Interviewer: What surface does this antibody Fv cover on its target, a bacterial HicA family toxin from a type II toxin-antitoxin system?

The target sequence is: MAEGDTDLLELMRRTRRGWGQSDFDRLYRSFGFREITRPRAPHRVYVHPEFTELRATVGWHRALAKGYATTAVRLIDTLLSRQAEQEREEEKGDST

The starting design is: VH: EVQLVESGGGLVQPGGSLRLSCAASEFTISRYYMSWVRQAPGKGLEWVSVIYRNGVTDYADSVKGRFTISRDSSKNTLYLQMNSLRAEDTAVYYCARVRNSGRFTYWGQGTLVTVSS VL: DIQMTQPPSPLFASVGDRVTITCRASQSITIALAWYQQKPGKAPKLLIYKAKTLQSGVPSRFSGSGSETEFTLTISSLQPDDFATYYCQQTFDNTLTFGQGTKVEIK

Folding the sequences together gives this model.
């Protein structure tokens, strides 16, 4: 539903290191993901409410940022592809 | 032309319940995100709730636990069930069709809900 | 939550004036901003999205600008039909916060 932080997405695509949990939180939330982290878990879990197969885990360790960024870029590219298809269908103006 | 027509507004006492309806024409509501937005008299707009195409719902914090958005695809109608109503819920309630980008492209004319003793 | 601030005061203007309405976000929202027009007793109407993209059917005298935290709606030559209240809305995240509105009134 949201526009998404496409600038941050492109930065992560180009540089997969140096990102913390707050960067991934901003990224995922801006693309409409919900955090479903269980209480006291050491990591955050994000899922898209419409495309529930799109889910990811983000831990506390900055050393693992490359893996988290690679996952985020892949999931959000998939989301954007799904949303582009929906936009084309909306432009057709379907009435049933 | 796309049309959205709200109904079911009226006067209700605090603690009461009311169900709003929004009849859609010229499009299938389950193919779009649908939302409720309200406006207190003389005040600005406040997002209330959304239903996604897959039926997942979300709510503003001010209404969570009290309001339920739903739809009936066979009647092409969106609903807002409002329970435990408070004076601050007094507003014109609009239904709106929402694009993937989160913008509201089509709005109904609104229905007034007044919560007063 | 992202707060959207429009300085709340009537803007007094005459037909033909250039009118500028501002909106500020409490954090960067990139260009994820929409503008709406609302007349008394009527539903809002979408004017602009993505800060500067005109919605289909909106007159070209309306334009938008800005990015990050500061945004502007401009009406290049005010027409009688443009006396209304204007709202900004952030579309950056799913909370979809609106500004408080700016009313344009006849001078």
């Amino acid at each position: 539903m949201a526009e998404g932080d496409t600038d941050l997405l492109e930065l992560m695509r180009r540089t997969r290191r140096g990102w913390g949990q707050s960067d991934f939180d901003r990224l995922y939330r801006s693309f409409g993901f919900r955090e479903i982290t269980r209480p006291r878990a050491p990591h955050r879990v994000y899922v898209h409410p419409e495309f529930t197969e799109l889910r990811a885990t983000v831990g506390w360790h900055r050393a693992l940022a490359k893996g988290y960024a690679t996952t985020a870029v892949r999931l959000i590219d998939t989301l954007l592809s799904r949303q582009a298809e929906q936009e084309r269908e909306e432009e057709k103006g379907d009435s049933t | 032309e796309v049309q959205l027509v709200e109904s079911g507004g009226g006067l209700v006492q605090p603690g009461g319940s009311l169900r709003l309806s929004c009849a859609a024409s010229e499009f299938t509501i389950s193919r779009y995100y649908m939302s409720w937005v309200r406006q207190a008299p003389g005040k600005g707009l406040e997002w209330v709730s959304v239903i996604y195409r897959n039926g997942v719902t979300d709510y503003a914090d001010s209404v969570k636990g009290r309001f339920t958005i739903s739809r009936d695809s066979s009647k092409n109608t969106l609903y807002l069930q409002m329970n435990s109503l408070r004076a601050e819920d007094t507003a014109v309630y609009y239904c709106a069709r929402v694009r993937n980008s989160g913008r509201f492209t089509y709005w109904g004319q609104g229905t007034l809900v007044t919560v007063s003793s | 939550d992202i707060q959207m601030t429009q300085p709340p005061s009537p803007l007094f203007a005459s037909v033909g004036d250039r009118v500028t309405i501002t909106c500020r976000a409490s954090q960067s929202i990139t260009i994820a901003l929409a503008w709406y027009q609302q007349k008394p007793g009527k539903a809002p109407k979408l004017l602009i999205y993505k800060a500067k993209t005109l919605q289909s059917g909106v007159p070209s005298r309306f334009s938008g600008s800005g990015s990050e935290t500061e945004f502007t709606l401009t009406i290049s030559s005010l027409q009688p039909d443009d006396f209304a209240t204007y709202y900004c809305q952030q579309t950056f995240d799913n909370t979809l916060t609106f500004g408080q509105g700016t009313k344009v009134e006849i001078k």

Designer: It covers the toxin's N-terminus, a loop around P49 and E50, and a helix carrying Q83, Q86, E87 and E90. The structures and binding effects are computed, not measured, and may be mistaken. Antibody residues are marked HC for heavy chain or LC for light chain, numbered sequentially along each; unmarked residues are the target's.

Interviewer: What does the first trial, HC V56I/LC F92V, do?

Designer: Predicted affinity falls sharply from that of the starting design, our reference. Originally HC V56 rests against P49 and LC F92 against D5, but the variant has no reliable pose. Losing the aromatic ring or crowding the proline could matter, though neither change is isolated.

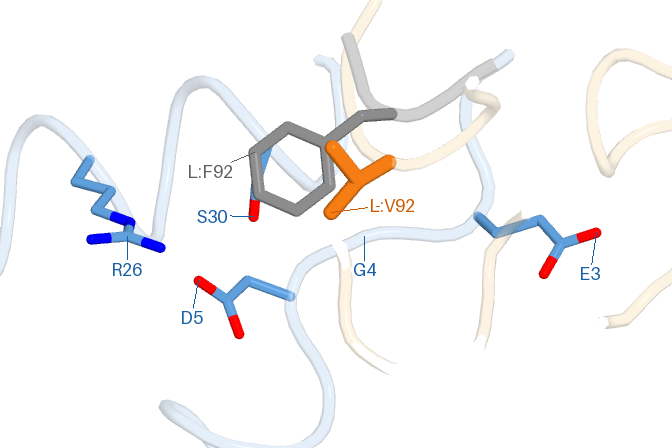
LC F92V is shown near target D5, R26 and S30, with the old side chain gray, the new one orange and target residues blue. Throughout, dashed lines are the polar contacts of just the one model drawn; a bond that most other predictions lack is treated as absent in the text.

Interviewer: How about HC R31Y/LC T91Y?

Designer: The calculation strongly disfavors the pair. In the reference, HC R31 grazes E90 and LC T91 shares a backbone hydrogen bond with E3. The variant cannot be placed with confidence, so crowding near E3 is only a guess, and either tyrosine could be responsible.

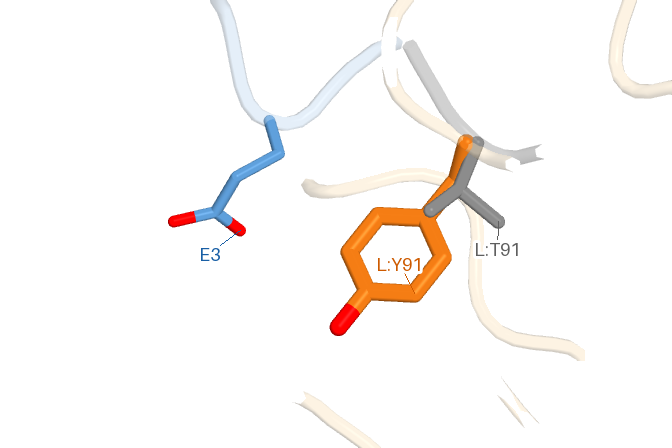
LC T91Y is shown beside target E3.

Interviewer: And HC N100D, in CDR-H3?

Designer: Predicted affinity is far lower. The asparagine hydrogen-bonds to Q86 and the backbone of Q83, while the variant's pose is uncertain. Aspartate has a similar shape but lacks the amide's hydrogen-bond donor, and nearby glutamates may repel it.

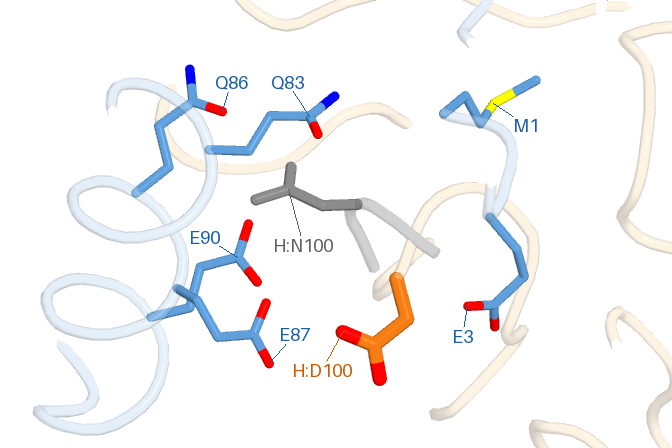
HC N100D is overlaid on the reference pose among target Q83, Q86, E87 and E90.

Interviewer: What happens with HC V98A, in the same loop?

Designer: The predicted effect is negative. Valine lies against M1, whereas alanine keeps no stable target contact. LC T91 gains packing with E3, but that apparently cannot replace the nonpolar surface lost around the methionine.

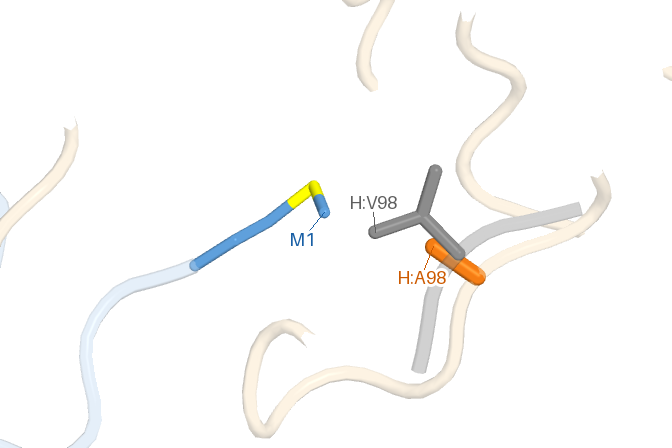
HC V98A is shown next to target M1.

Interviewer: What of HC R31H/N100H?

Designer: Predicted affinity rises, and this becomes the reference. HC H31 gives up a faint contact with E90. HC H100 sits against Q83 and E87, hydrogen-bonds to both, and adds a backbone bond with A2. Elsewhere LC F92 reaches R26, while some contacts with M1, P49 and E50 go. A compact polar ring plausibly suits this spot between helix and N-terminus, but the credit belongs to the pair.

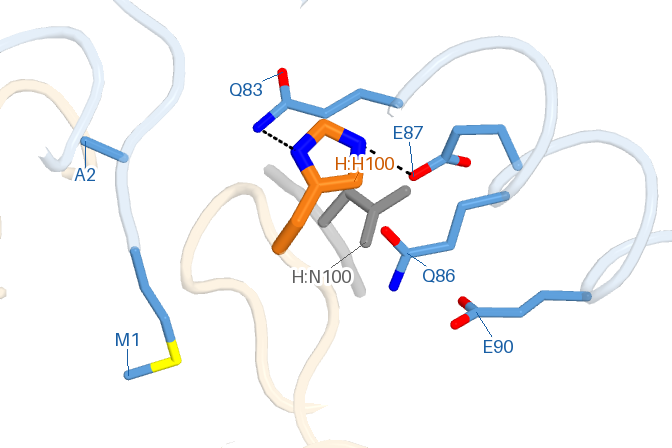
HC N100H is shown with target A2, Q83, Q86 and E87.

Interviewer: Where does HC H100R lead?

Designer: To much lower predicted affinity. No dependable pose replaces the histidine's links to A2, Q83 and E87. Arginine's charge looks suitable for an acidic neighborhood, so its length or shape may be the obstacle.

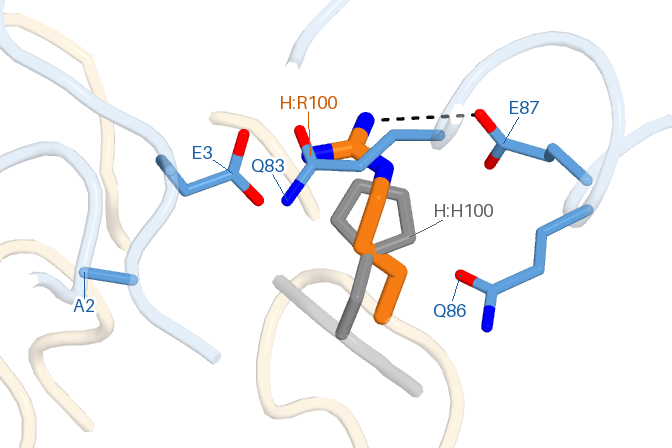
HC H100R is shown amid target A2, E3, Q83 and E87.

Interviewer: How does HC R99K/S101V fare?

Designer: It is strongly disfavored by the calculation. HC R99 forms salt bridges with E87 and E90, but lysine merely brushes E90. Valine touches E3 as serine does, while HC H100 loses its bonds to A2 and Q83. Arginine's broad guanidinium group may span the glutamates better than lysine can, although valine could also disturb the loop.

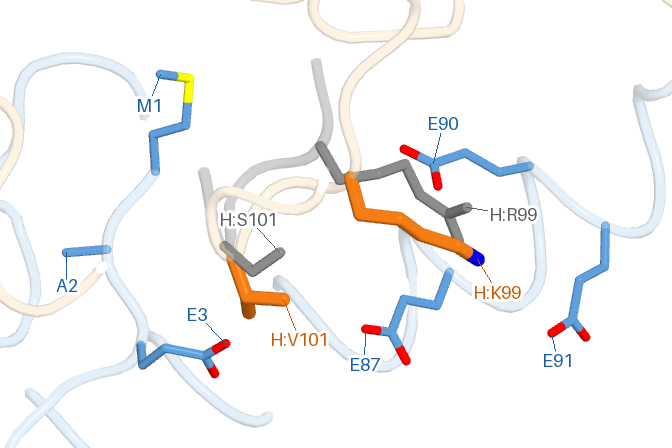
HC R99K/S101V is shown with target E3, E87, E90 and E91.

Interviewer: And HC N54H, in CDR-H2?

Designer: Predicted affinity is about unchanged, so the reference stays. Hydrogen bonds to the backbone of P49 and E50 give way to packing against E50. HC R53 gains a salt bridge with E89 and HC V56 meets P49, which may balance the loss.

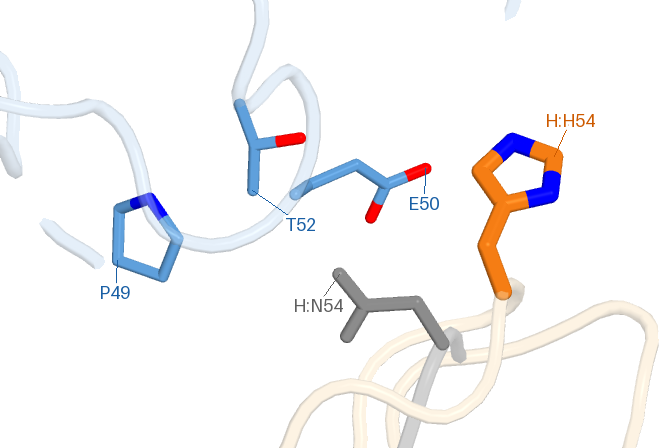
HC N54H is shown beside target P49, E50 and T52.

Interviewer: What does LC T30R do in CDR-L1?

Designer: Its predicted effect is positive, and it joins the reference. Threonine only lies against D5. Arginine keeps that contact, hydrogen-bonds to T6 and forms a salt bridge with D7. A long, positive side chain seems well matched to this acidic stretch.

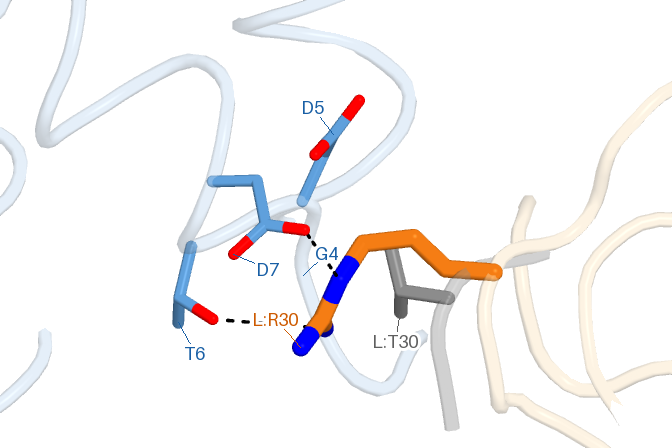
LC T30R is shown along target D5, T6 and D7.

Interviewer: What about LC D93Q, in CDR-L3?

Designer: The calculation favors it, and it is carried forward. A salt bridge with R29 becomes simple packing, which alone does not explain the gain. Removing a negative charge may help against this largely acidic surface. There are also distant gains, including hydrogen bonds from HC Y33 to E50 and from HC R97 to the backbone of G93.

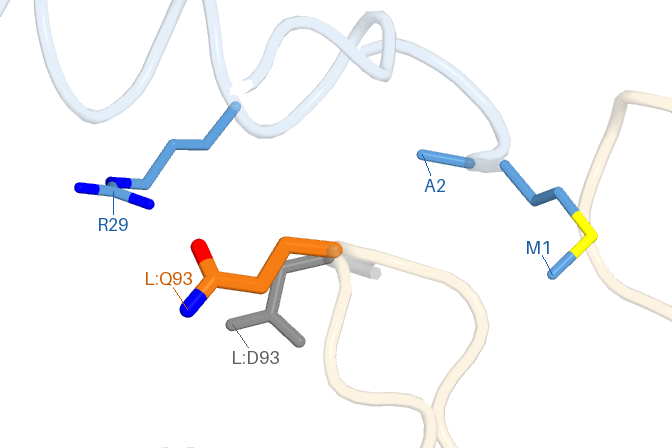
LC D93Q is shown with target M1, A2 and R29.

Interviewer: How does HC R53Q compare?

Designer: Predicted affinity is lower. This CDR-H2 arginine lies against E50 and Q86 and pairs with the charge of E50. Glutamine stays against Q86 and bonds to its backbone, but loses E50. The missing salt bridge is a likely cost, and HC Y52 also leaves M1.

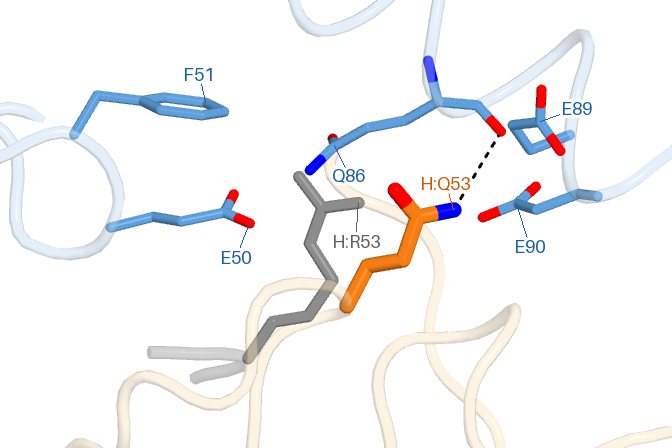
HC R53Q is shown among target E50, Q86 and E89.

Interviewer: And LC N94D?

Designer: The predicted effect is strongly negative. The asparagine hardly reaches M1, whereas aspartate rests against it, bonds to its backbone and uses its own backbone to bond with R29. Those gains do not explain the result. Added negative charge may be costly, and CDR-H3 loses contacts with E90 and G93.

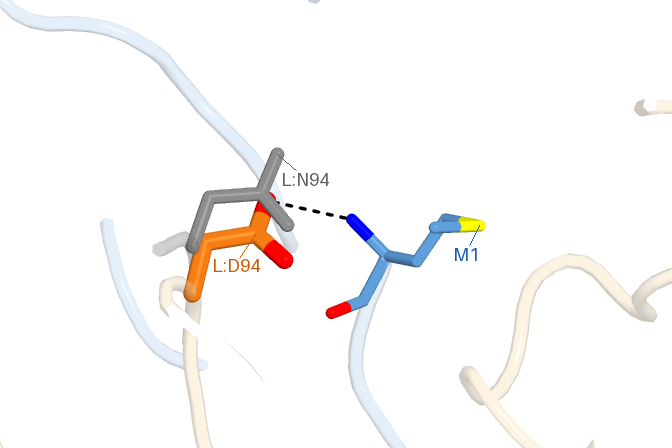
LC N94D is shown next to target M1.

Interviewer: What comes of HC Y33R, in CDR-H1?

Designer: Predicted affinity falls steeply. Tyrosine lies against M1 and E50 and hydrogen-bonds to E50 and Q86. Arginine offers only a salt bridge with E50, and HC V50 and HC Y52 lose M1 too. The ring probably helps form a nonpolar seat for the methionine, which a charge pair cannot replace.

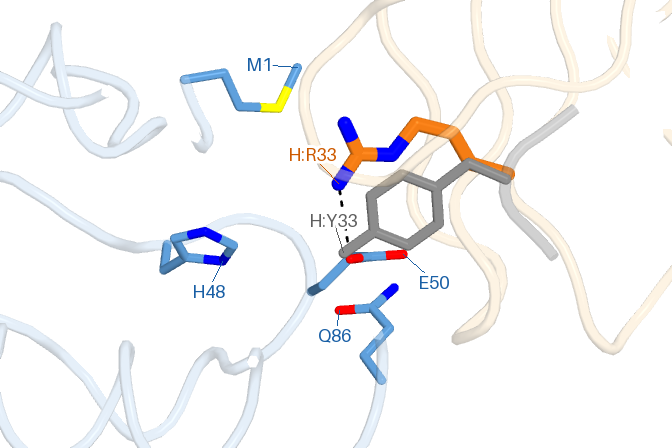
HC Y33R is shown with target M1, H48, E50 and Q86.

Interviewer: How about HC R53Y?

Designer: It is disfavored by the calculation. Tyrosine keeps the contact with Q86 but loses both the packing and the salt bridge at E50. Glutamine behaves similarly, suggesting that this position benefits from positive charge more than from bulk.

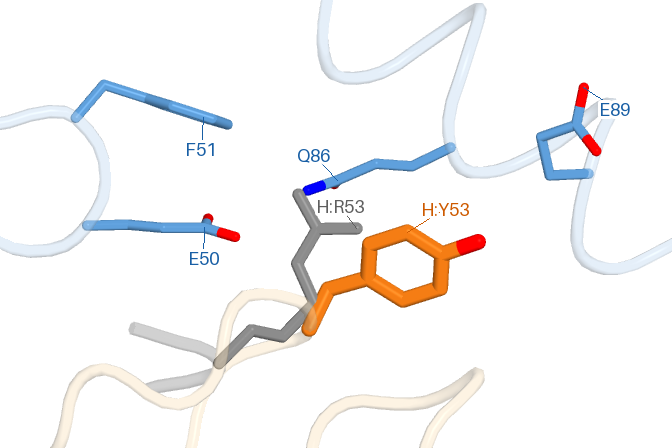
HC R53Y is shown near target E50, F51, Q86 and E89.

Interviewer: What does HC G102F do in CDR-H3?

Designer: Predicted affinity is far lower. Glycine just skims M1 and A2, and phenylalanine finds no lasting contact, while HC Y33 and HC V50 lose M1. There may be no room for a ring, or the loop may need glycine's flexibility.

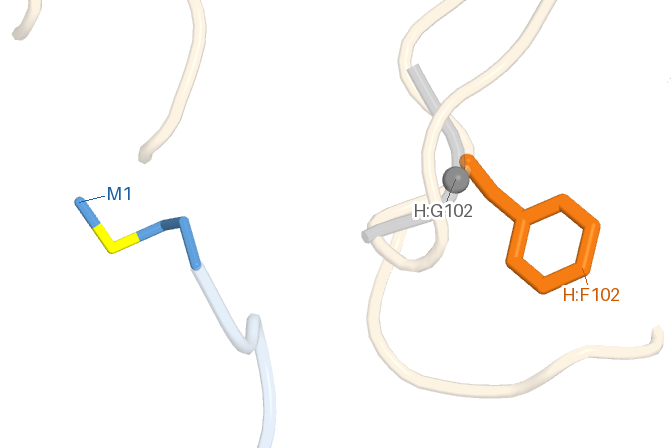
HC G102F is shown beside target M1.

Interviewer: And HC N54I?

Designer: The predicted effect is roughly neutral, and the change is not kept. Asparagine's bonds to the backbone of P49 and E50 go, but isoleucine still lies against E50 and bonds to it through its own backbone. Together with the histidine result, this suggests a tolerant position.

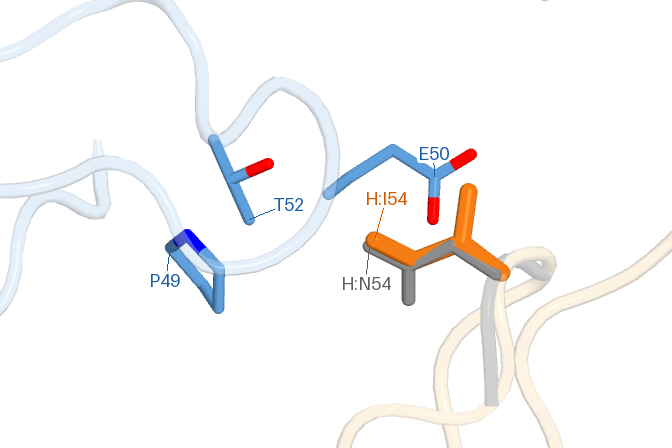
HC N54I is shown by target P49, E50 and T52.

Interviewer: Which design comes out best overall?

Designer: The one carrying HC R31H/N100H and LC T30R/D93Q. Its predicted affinity is far higher than at the start, and its interface is modelled with confidence.

Its sequence is: VH: EVQLVESGGGLVQPGGSLRLSCAASEFTISHYYMSWVRQAPGKGLEWVSVIYRNGVTDYADSVKGRFTISRDSSKNTLYLQMNSLRAEDTAVYYCARVRHSGRFTYWGQGTLVTVSS VL: DIQMTQPPSPLFASVGDRVTITCRASQSIRIALAWYQQKPGKAPKLLIYKAKTLQSGVPSRFSGSGSETEFTLTISSLQPDDFATYYCQQTFQNTLTFGQGTKVEIK

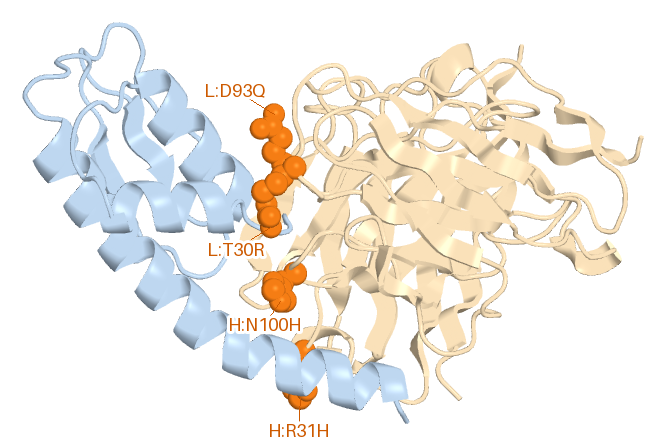
The whole final complex is shown with the target pale blue, the binder pale orange and side chains that differ from the start as orange spheres.

Interviewer: So what does this target want from a binder?

Designer: The predictions favor a nonpolar seat for M1, built from HC Y33, HC V50, HC Y52, HC V98 and LC L96. Around it they favor arginines that reach acidic side chains: LC R30 at D5 and D7, HC R53 at E50, and HC R99 at E87, E91 and D94. HC R97 and HC R103 add salt bridges to D94 and E3, though neither is tested by a change.

At HC 100 they favor a compact hydrogen-bond donor, with histidine preferred when paired with HC H31. Neutral amides suit LC 93 and LC 94, while HC 54 accepts varied side chains. They argue against aspartate at HC 100, LC 93 or LC 94, against trimming HC V98, and against bulk at HC G102. Positive charge is favored only where it fits, so avoid arginine at HC 33 and HC 100, despite their acidic neighbors.